Side chains at the interface of a nanobody and a DUF3108 protein

The starting design was a 124-residue nanobody, modelled against the strands of a DUF3108 domain-containing protein from a Gemmatimonadota bacterium. All structures and effects on binding described here are computed predictions, presumably reasonable but never measured.

Target sequence: MCFSKTMCSLLLTLPGGLYATGFGLPPEAAAAQVVDVDEGTFIVELDGRRMGTERFRIRRSGIGDNMRTIAQATLEIVEGGLGQTVQSGISTLGAGMSLDLYDVKVSAPSELSVLLERHGDRMVSVTSSETGVEEREYRQVQARTPTVLLDHFFAHHYFFITPYQAIGGTNLSVILPRPGGQSTGTLRMIGVEPLAFETVTVQAQRLELRLDGAVHEIWLDGQSRVLQVRIRSQGYLAQRITPPS

Starting nanobody: EVQLVESGGGLVQPGGSLRLSCAASGFIFSKYYMSWVRQAPGKGLEWVAVISEDGDETDYVDSVKGRFTISRDNAKKSLYLQMNSLRAEDTAVYYCARVAAFGWRPSPKNIQVRGQGTLVTVSS

Here is the predicted structure of the unmutated complex.
């Protein structure tokens, strides 16, 4: 439905057409450019038992090299009879979602925090715990091996490695921020298969990441949003309560 | 050394306006969410406003929505709070704060660094 002839005429009569003169319309029309990428909850299971939930959201702002993709999450689980509450925030730059900042805090049972910043070709992290403060640096192992981050039980983190999927495989340098390690893994695209949820079955793209002797299986929707992560050797399964629309 | 220095507080009548400023140093300002928090006499810290790294997303506590505007200038490493239609209950020490990346609405546990504060007094 056209709003009105005046609005249609205004759009048609502006210099060279609305989008020919571009999105250079007045700054008022260019206010916040934040786009919701994904938001939801994973049910987290260990050895077939429900352990808790991971609630998250992912937002994107800007364009091109200045594009920033940010995720925030709260994980509440019981592992080994002990409850954990973990909050994390990740910030990345560009279409490849290059790691820029990571911040994680464990509030229970014991306090632990890690703050990781990109400084050029290095990632500098500070870990604070009951035993004190520790600094670490992470460097690229190979000049063209992308550096990514995965933290324990955060399934939404796998969204940030999806730019590197390839049929022939891609080597990744993976930072493990809480244990404080860096390992090389290989990410491969496997194929498309159905994935069942309580009320619906969707077509999902499955990836595999081979890391530290384990296979991380990742299921994505058509927009590369994470539907499920499984690490069979660790008994880990995280599945969305509801697939995103 | 991480530093946040607030300024712009003072005495103002109800209905008046003030603009608070915060100068940041010792960290890469543009990587962090920033916030204003306040502490009224005899009360705990209250979250007021938060702004994303590039300024594209903001949020406010309900009591100040429509009256206060948070903004930032990353080139100047500065954070601002424009306060309009001030009320007696806005009287507090206002602090500029660096917020953990996971803290959309900061709480005392989510504030990593804050400054010394600037006093705002709203009275007749």
């Amino acid at each position: 439905m056209c709003f009105s002839k005046t609005m249609c005429s205004l759009l048609l009569t502006l210099p060279g057409g609305l989008y020919a003169t571009g999105f250079g319309l007045p700054p008022e029309a260019a206010a916040a450019q934040v786009v919701d990428v994904d938001e939801g909850t994973f049910i987290v299971e260990l050895d077939g038992r429900r352990m808790g939930t991971e609630r998250f959201r992912i937002r994107r702002s800007g364009i091109g090299d200045n594009m920033r993709t940010i995720a925030q999450a709260t994980l509440e689980i019981v592992e080994g009879g002990l409850g954990q509450t973990v909050q994390s925030g990740i910030s990345t730059l560009g279409a490849g979602m290059s790691l820029d900042l990571y911040d994680v805090k464990v509030s229970a049972p014991s306090e632990l925090s890690v703050l990781l910043e990109r400084h050029g070709d290095r990632m500098v992290s500070v870990t604070s715990s009951e035993t004190g403060v520790e600094e670490r640096e992470y460097r690229q192992v190979q000049a063209r091996t992308p550096t990514v981050l995965l933290d324990h039980f955060f399934a939404h983190h796998y969204f940030f490695i999806t730019p590197y999927q390839a049929i022939g495989g891609t080597n990744l340098s993976v930072i493990l921020p809480r244990p404080g390690g860096q390992s090389t893994g290989t990410l491969r695209m496997i194929g498309v298969e159905p994935l069942a949820f309580e009320t619906v079955t969707v077509q999902a793209q499955r990836l595999e990441l081979r890391l530290d002797g384990a296979v991380h299986e990742i299921w994505l929707d058509g927009q590369s949003r994470v539907l499920q992560v499984r690490i069979r050797s660790q008994g880990y399964l995280a599945q969305r309560i509801t697939p995103p629309s | 050394e991480v530093q946040l220095v607030e300024s712009g507080g003072g005495l103002v009548q109800p209905g008046g306006s003030l603009r608070l400023s915060c100068a940041a140093s010792g960290f890469i300002f543009s990587k962090y969410y920033m916030s204003w928090v306040r502490q009224a006499p005899g009360k705990g810290l209250e979250w007021v406003a938060v702004i994303s790294e590039d300024g594209d997303e903001t949020d406010y506590v309900d009591s100040v929505k429509g009256r206060f505007t948070i903004s930032r200038d990353n080139a100047k490493k500065s954070l601002y709070l424009q306060m309009n239609s001030l009320r007696a209950e806005d009287t507090a020490v206002y602090y500029c704060a660096r917020v953990a990346a996971f803290g959309w609405r900061p709480s005392p546990k989510n504030i990593q660094v804050r400054g010394q504060g600037t006093l705002v007094t709203v009275s007749s």

Residues are numbered sequentially along each chain, not by an antibody scheme. All three of the nanobody's binding loops, or CDRs, touched the target. In CDR1, K31 formed a salt bridge with target D100, while Y32 lay against target L101, L115 and E117. In CDR2, E53 and D54 met target R68, D56 hydrogen-bonded to target S61, and E57 paired with target R59. In CDR3, A101 and F102 rested on the strands around target G89 and D103, with K109 and Q112 adding hydrogen bonds. Each step below made one mutation in the best design so far, called the parent.

1. The W104Y variant of the binder was predicted to keep its affinity. The CDR3 tryptophan had only grazed target R57, R59 and Q72, and the smaller tyrosine settled against R57 and Q72. The closer fit brought no clear benefit, suggesting that either aromatic ring could serve here. The starting design remained the parent.

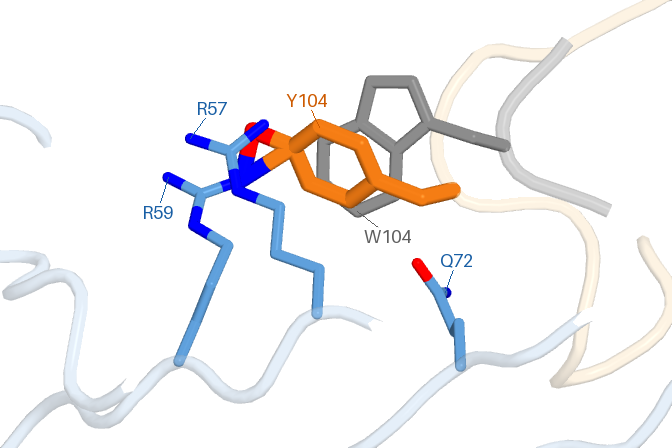
W104Y beside target R57, R59 and Q72, with the old side chain in gray, the new one in orange and target residues in blue. The close-ups each come from a single predicted structure, whose polar contacts are dashed; the description keeps to bonds found in a majority of the models.

2. The E53L mutant was expected to bind the target more avidly than the parent. Glutamate at this CDR2 position had leaned on target R68, whereas leucine reached both R68 and I70. Elsewhere, binder K31 gained contact with target L101. A nonpolar side chain probably suited the surface formed by the isoleucine and the hydrocarbon stem of the arginine, despite the positive charge nearby. E53L was carried forward.

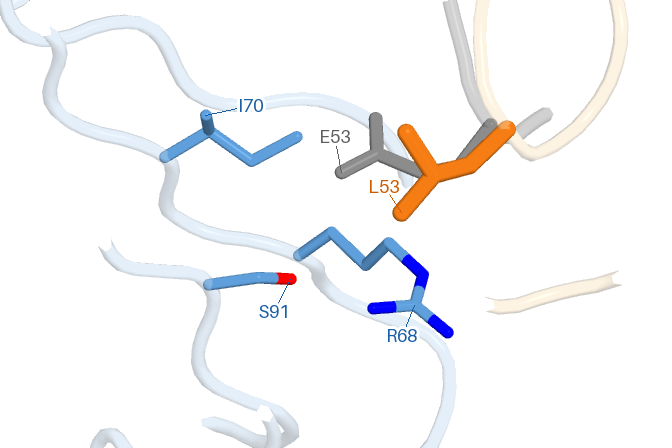
E53L with target R68, I70 and S91.

3. When introduced into this new parent, K109D improved predicted binding. The CDR3 lysine had by now only a glancing contact with target K105. With aspartate, a backbone hydrogen bond to K105, also present in the starting design, returned, and binder G103 gained a backbone hydrogen bond to target Q72. Replacing a positive charge with a negative one near a target lysine may have helped the loop settle. K109D was kept.

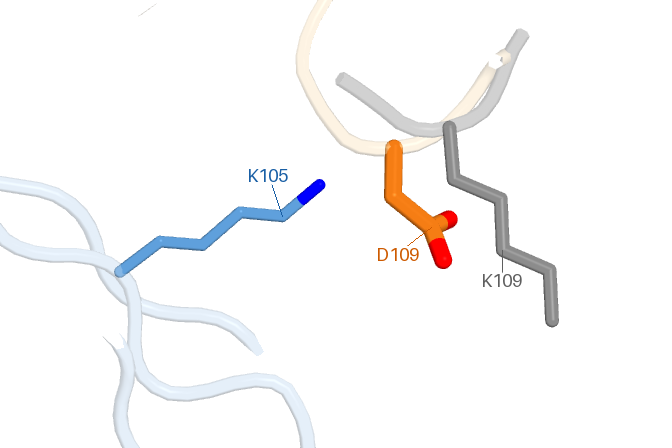
K109D with target K105.

4. The F102N variant suffered a large loss of predicted affinity. In CDR3, the phenylalanine had spread across target Q87, S88, D103, V104 and K105. With asparagine, the complex could not be modelled with confidence. A small polar amide presumably could not replace the broad cover that the ring gave these two strands, and the parent kept F102.

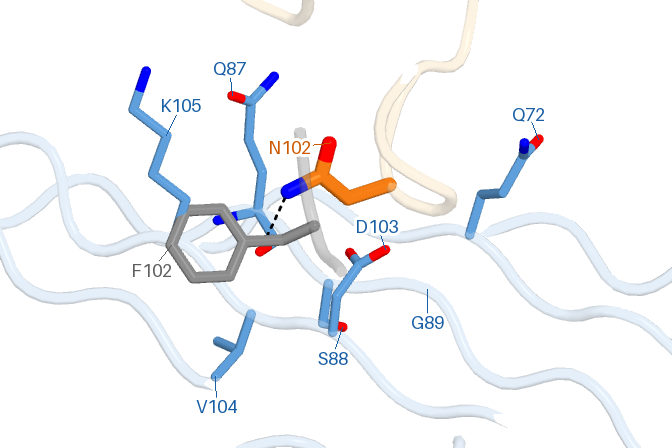
F102N with target Q72, Q87, S88, G89, D103, V104 and K105.

5. The A101K mutant was expected to bind far less avidly than the parent. This CDR3 alanine had sat against target G89 and D103, with backbone hydrogen bonds to target Q72 and D103. The lysine variant had no reliable placement. Although the nearby aspartate might look like a natural partner, burying a charged group against these strands probably cost more than any pairing could repay. The mutation was dropped.

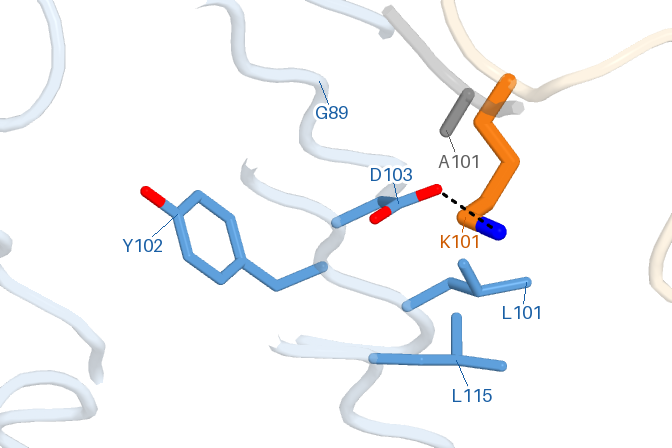
A101K with target G89, L101, Y102, D103 and L115.

6. Introducing K31L severely impaired modelled binding. The CDR1 lysine had touched target D100 and L101, forming a salt bridge with D100 and a hydrogen bond to the backbone of target R118. Leucine can make neither polar interaction, which may explain why no convincing bound arrangement emerged. The parent was unchanged.

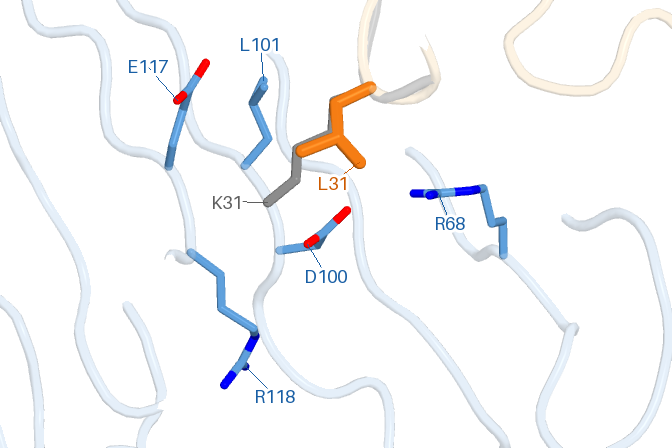
K31L laid onto the parent's pose, with target R68, D100, L101, E117 and R118.

7. The K31E variant lost much of its computed affinity. Its position on the target was also uncertain. Glutamate would bring a negative charge close to target D100 and E117, and could not donate the lysine's hydrogen bond. Together with the leucine result, this suggested that the site needed the positive group itself, so K31 stayed.

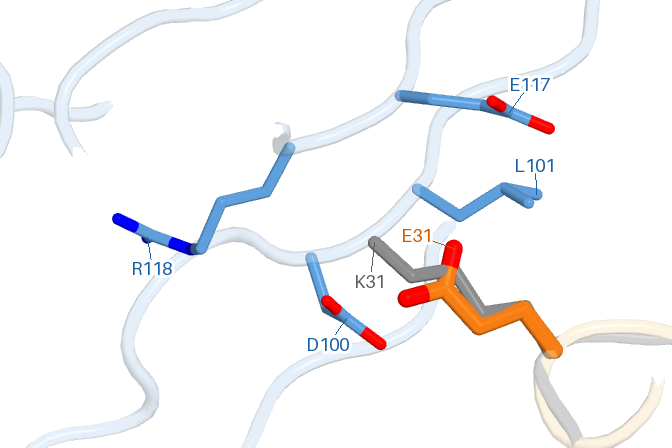
K31E laid onto the parent's pose, with target D100, L101, E117 and R118.

8. The S30D mutant was expected to bind about as well as the parent. Serine and aspartate alike merely brushed target R68 from CDR1, and a new contact between binder D56 and target A32 made no evident difference. Position 30 seemed too peripheral for its charge to matter much. The serine was retained.

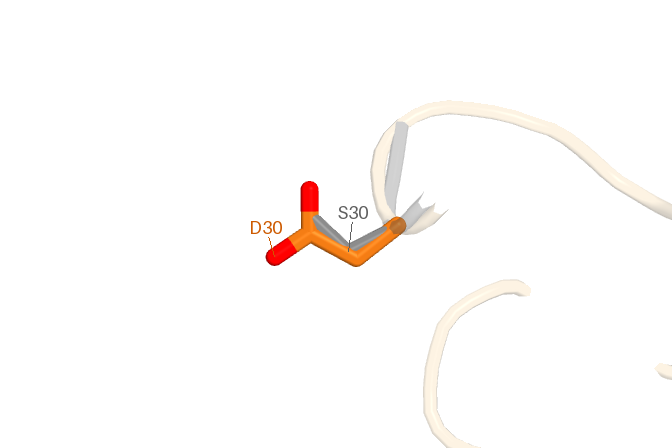
S30D, with no target residue close enough to be drawn.

9. Placed in the parent, F102L had little effect on predicted binding. Leucine left the ring's contacts for target G89, I90, S91 and L101, and made a backbone hydrogen bond to target Q72. Binder Y33 and A101 lost their hydrogen bonds to that glutamine, and A101 shifted from target G89 to Q87. Binder K31 and E57 also gained packing against target E117 and R59, respectively. Unlike asparagine, a second hydrophobic residue apparently found a comparable fit, but it was not carried forward.

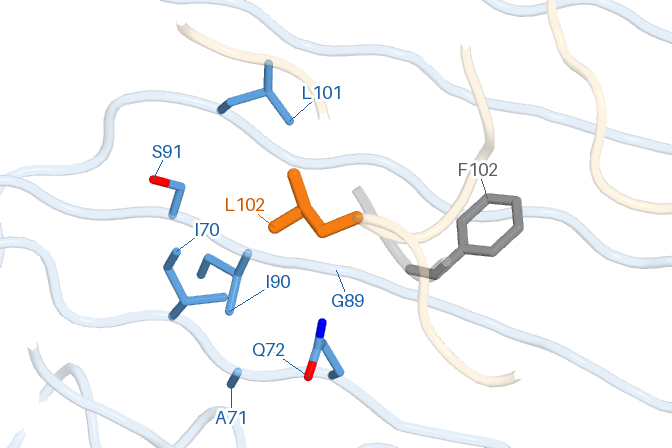
F102L with target I70, A71, Q72, G89, I90, S91 and L101.

10. The Y32S variant showed a steep fall in predicted affinity. The CDR1 tyrosine had covered target L101, L115 and E117 while hydrogen-bonding to E117, and without it no dependable complex was obtained. Serine also has a hydroxyl, but is probably too short to reach the glutamate or shield the two leucines. Y32 stayed.

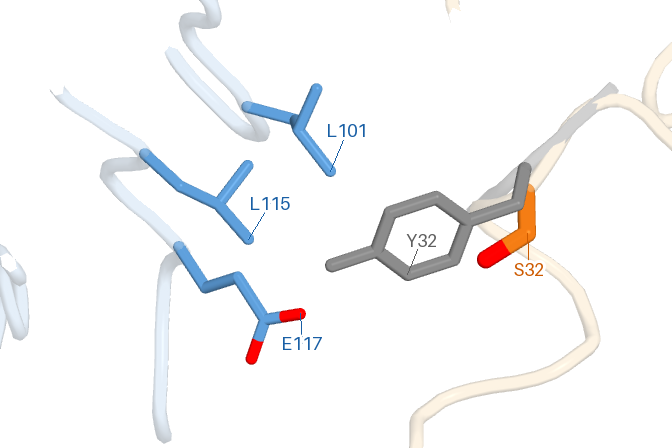
Y32S laid onto the parent's pose, with target L101, L115 and E117.

11. The A101L mutant was expected to bind far more avidly than the parent. Leucine preserved the alanine's backbone hydrogen bonds to target Q72 and D103 and its packing against G89 and D103, while extending to target I70, I90, S91 and L101. Alanine had apparently left a largely nonpolar patch underfilled. Covering it seemed to outweigh two losses, the contact of binder K31 with target L101 and the hydrogen bond from binder Y33 to target Q72. The result also suggested that lysine's trouble here had been more about charge than size. A101L joined the parent.

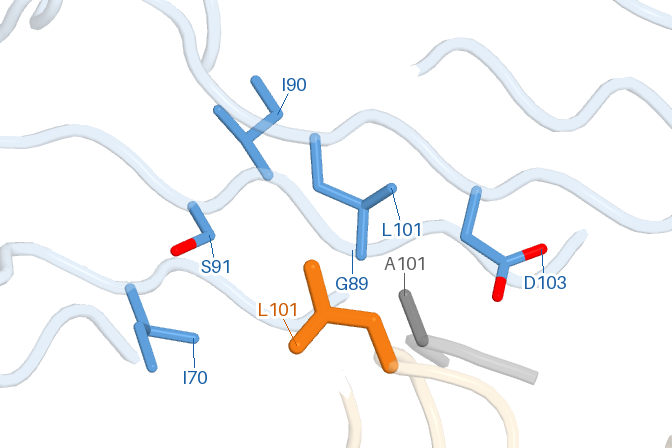
Binder mutation A101L with target I70, G89, I90, S91, L101 and D103.

12. When added to this parent, D54W impaired predicted binding. The CDR2 aspartate, salt-bridged to target R68 in the starting design, now scarcely reached it. Tryptophan did lie against R68, but binder Y32 lost its packing with target L115 and E117. The bulky ring may have nudged the nanobody away from more valuable contacts in another loop. It was not kept.

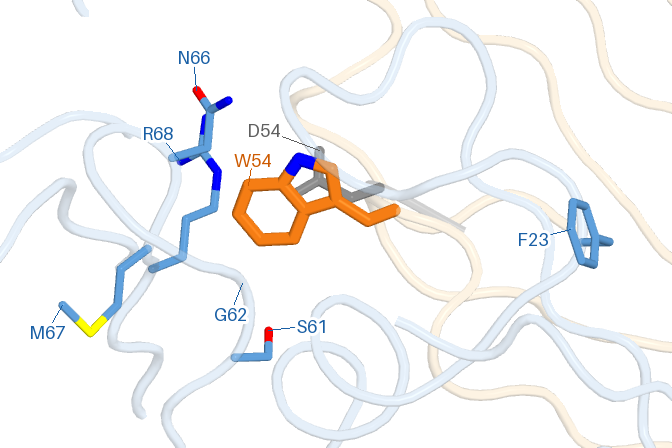
D54W with target F23, S61, G62, N66, M67 and R68.

13. The D54V variant roughly kept its computed affinity. Valine made no lasting contact with the target, while binder K31 picked up one with target E117. The aspartate's charge thus appeared dispensable in this parent, which fitted bulk being the problem with tryptophan. With no clear gain, D54 remained.

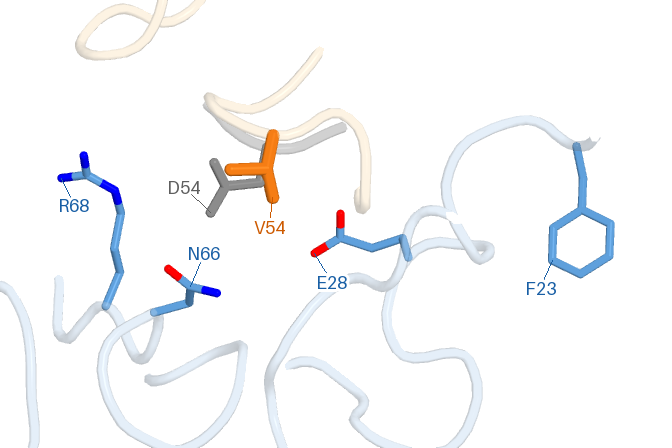
D54V with target F23, E28, N66 and R68.

14. The A100N mutant was expected to bind less avidly than the parent. The CDR3 alanine had hardly touched target D103, whereas asparagine pressed against it and formed a hydrogen bond. However, binder L101 lost contact with target L101, and binder G103 lost its backbone hydrogen bond to target Q72. The new bond probably came at the expense of the loop's overall fit, and the mutation was dropped.

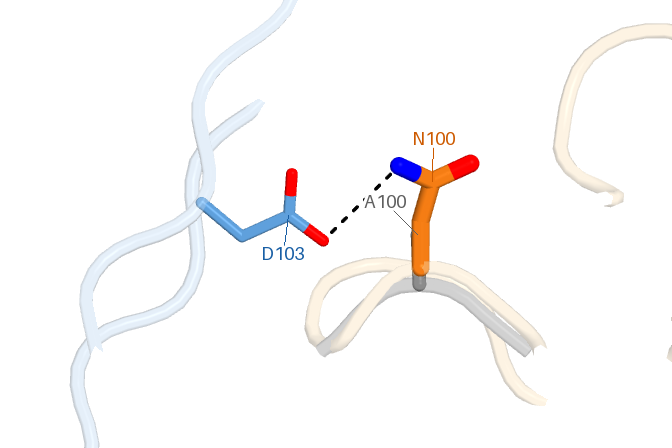
A100N with target D103.

The best design was the parent established in step 11, carrying E53L, A101L and K109D. It was predicted to bind far better than the starting design, and its interface was modelled with confidence.

Final nanobody: EVQLVESGGGLVQPGGSLRLSCAASGFIFSKYYMSWVRQAPGKGLEWVAVISLDGDETDYVDSVKGRFTISRDNAKKSLYLQMNSLRAEDTAVYYCARVALFGWRPSPDNIQVRGQGTLVTVSS

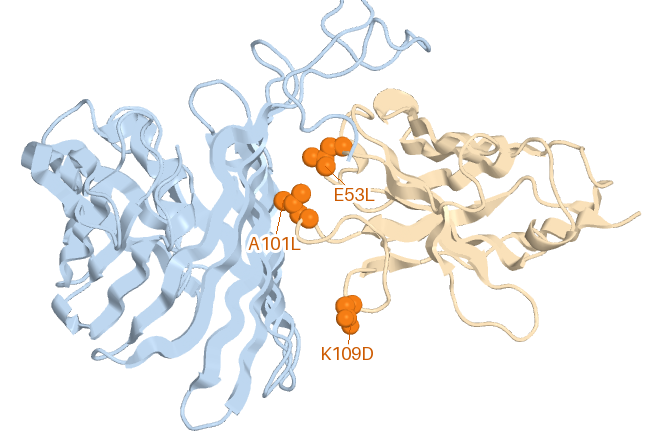
The whole final complex, with the target in pale blue, the binder in pale orange and the side chains that differ from the start as orange spheres.

For this target, the predictions favored hydrophobic cover across the strands, supported by specific polar contacts. Binder positions 31, 32, 101 and 102 appeared to carry the interface. In CDR1, that meant a lysine at 31 facing target D100 and a tyrosine at 32 spanning target L101, L115 and E117. In CDR3, it meant leucine at 101 to fill the patch around target I70 and G89, and a hydrophobic residue at 102, either phenylalanine or, as tested alongside A101, leucine. Leucine at binder position 53 and aspartate at 109, near target K105, helped further, while positions 30, 54 and 104 tolerated some change.

The predictions disfavored removing the positive charge at 31, adding one at 101, or putting small polar residues at 32 or 102. They also disfavored tryptophan at 54 and asparagine at 100, each of which gained a local contact while the binder lost others elsewhere.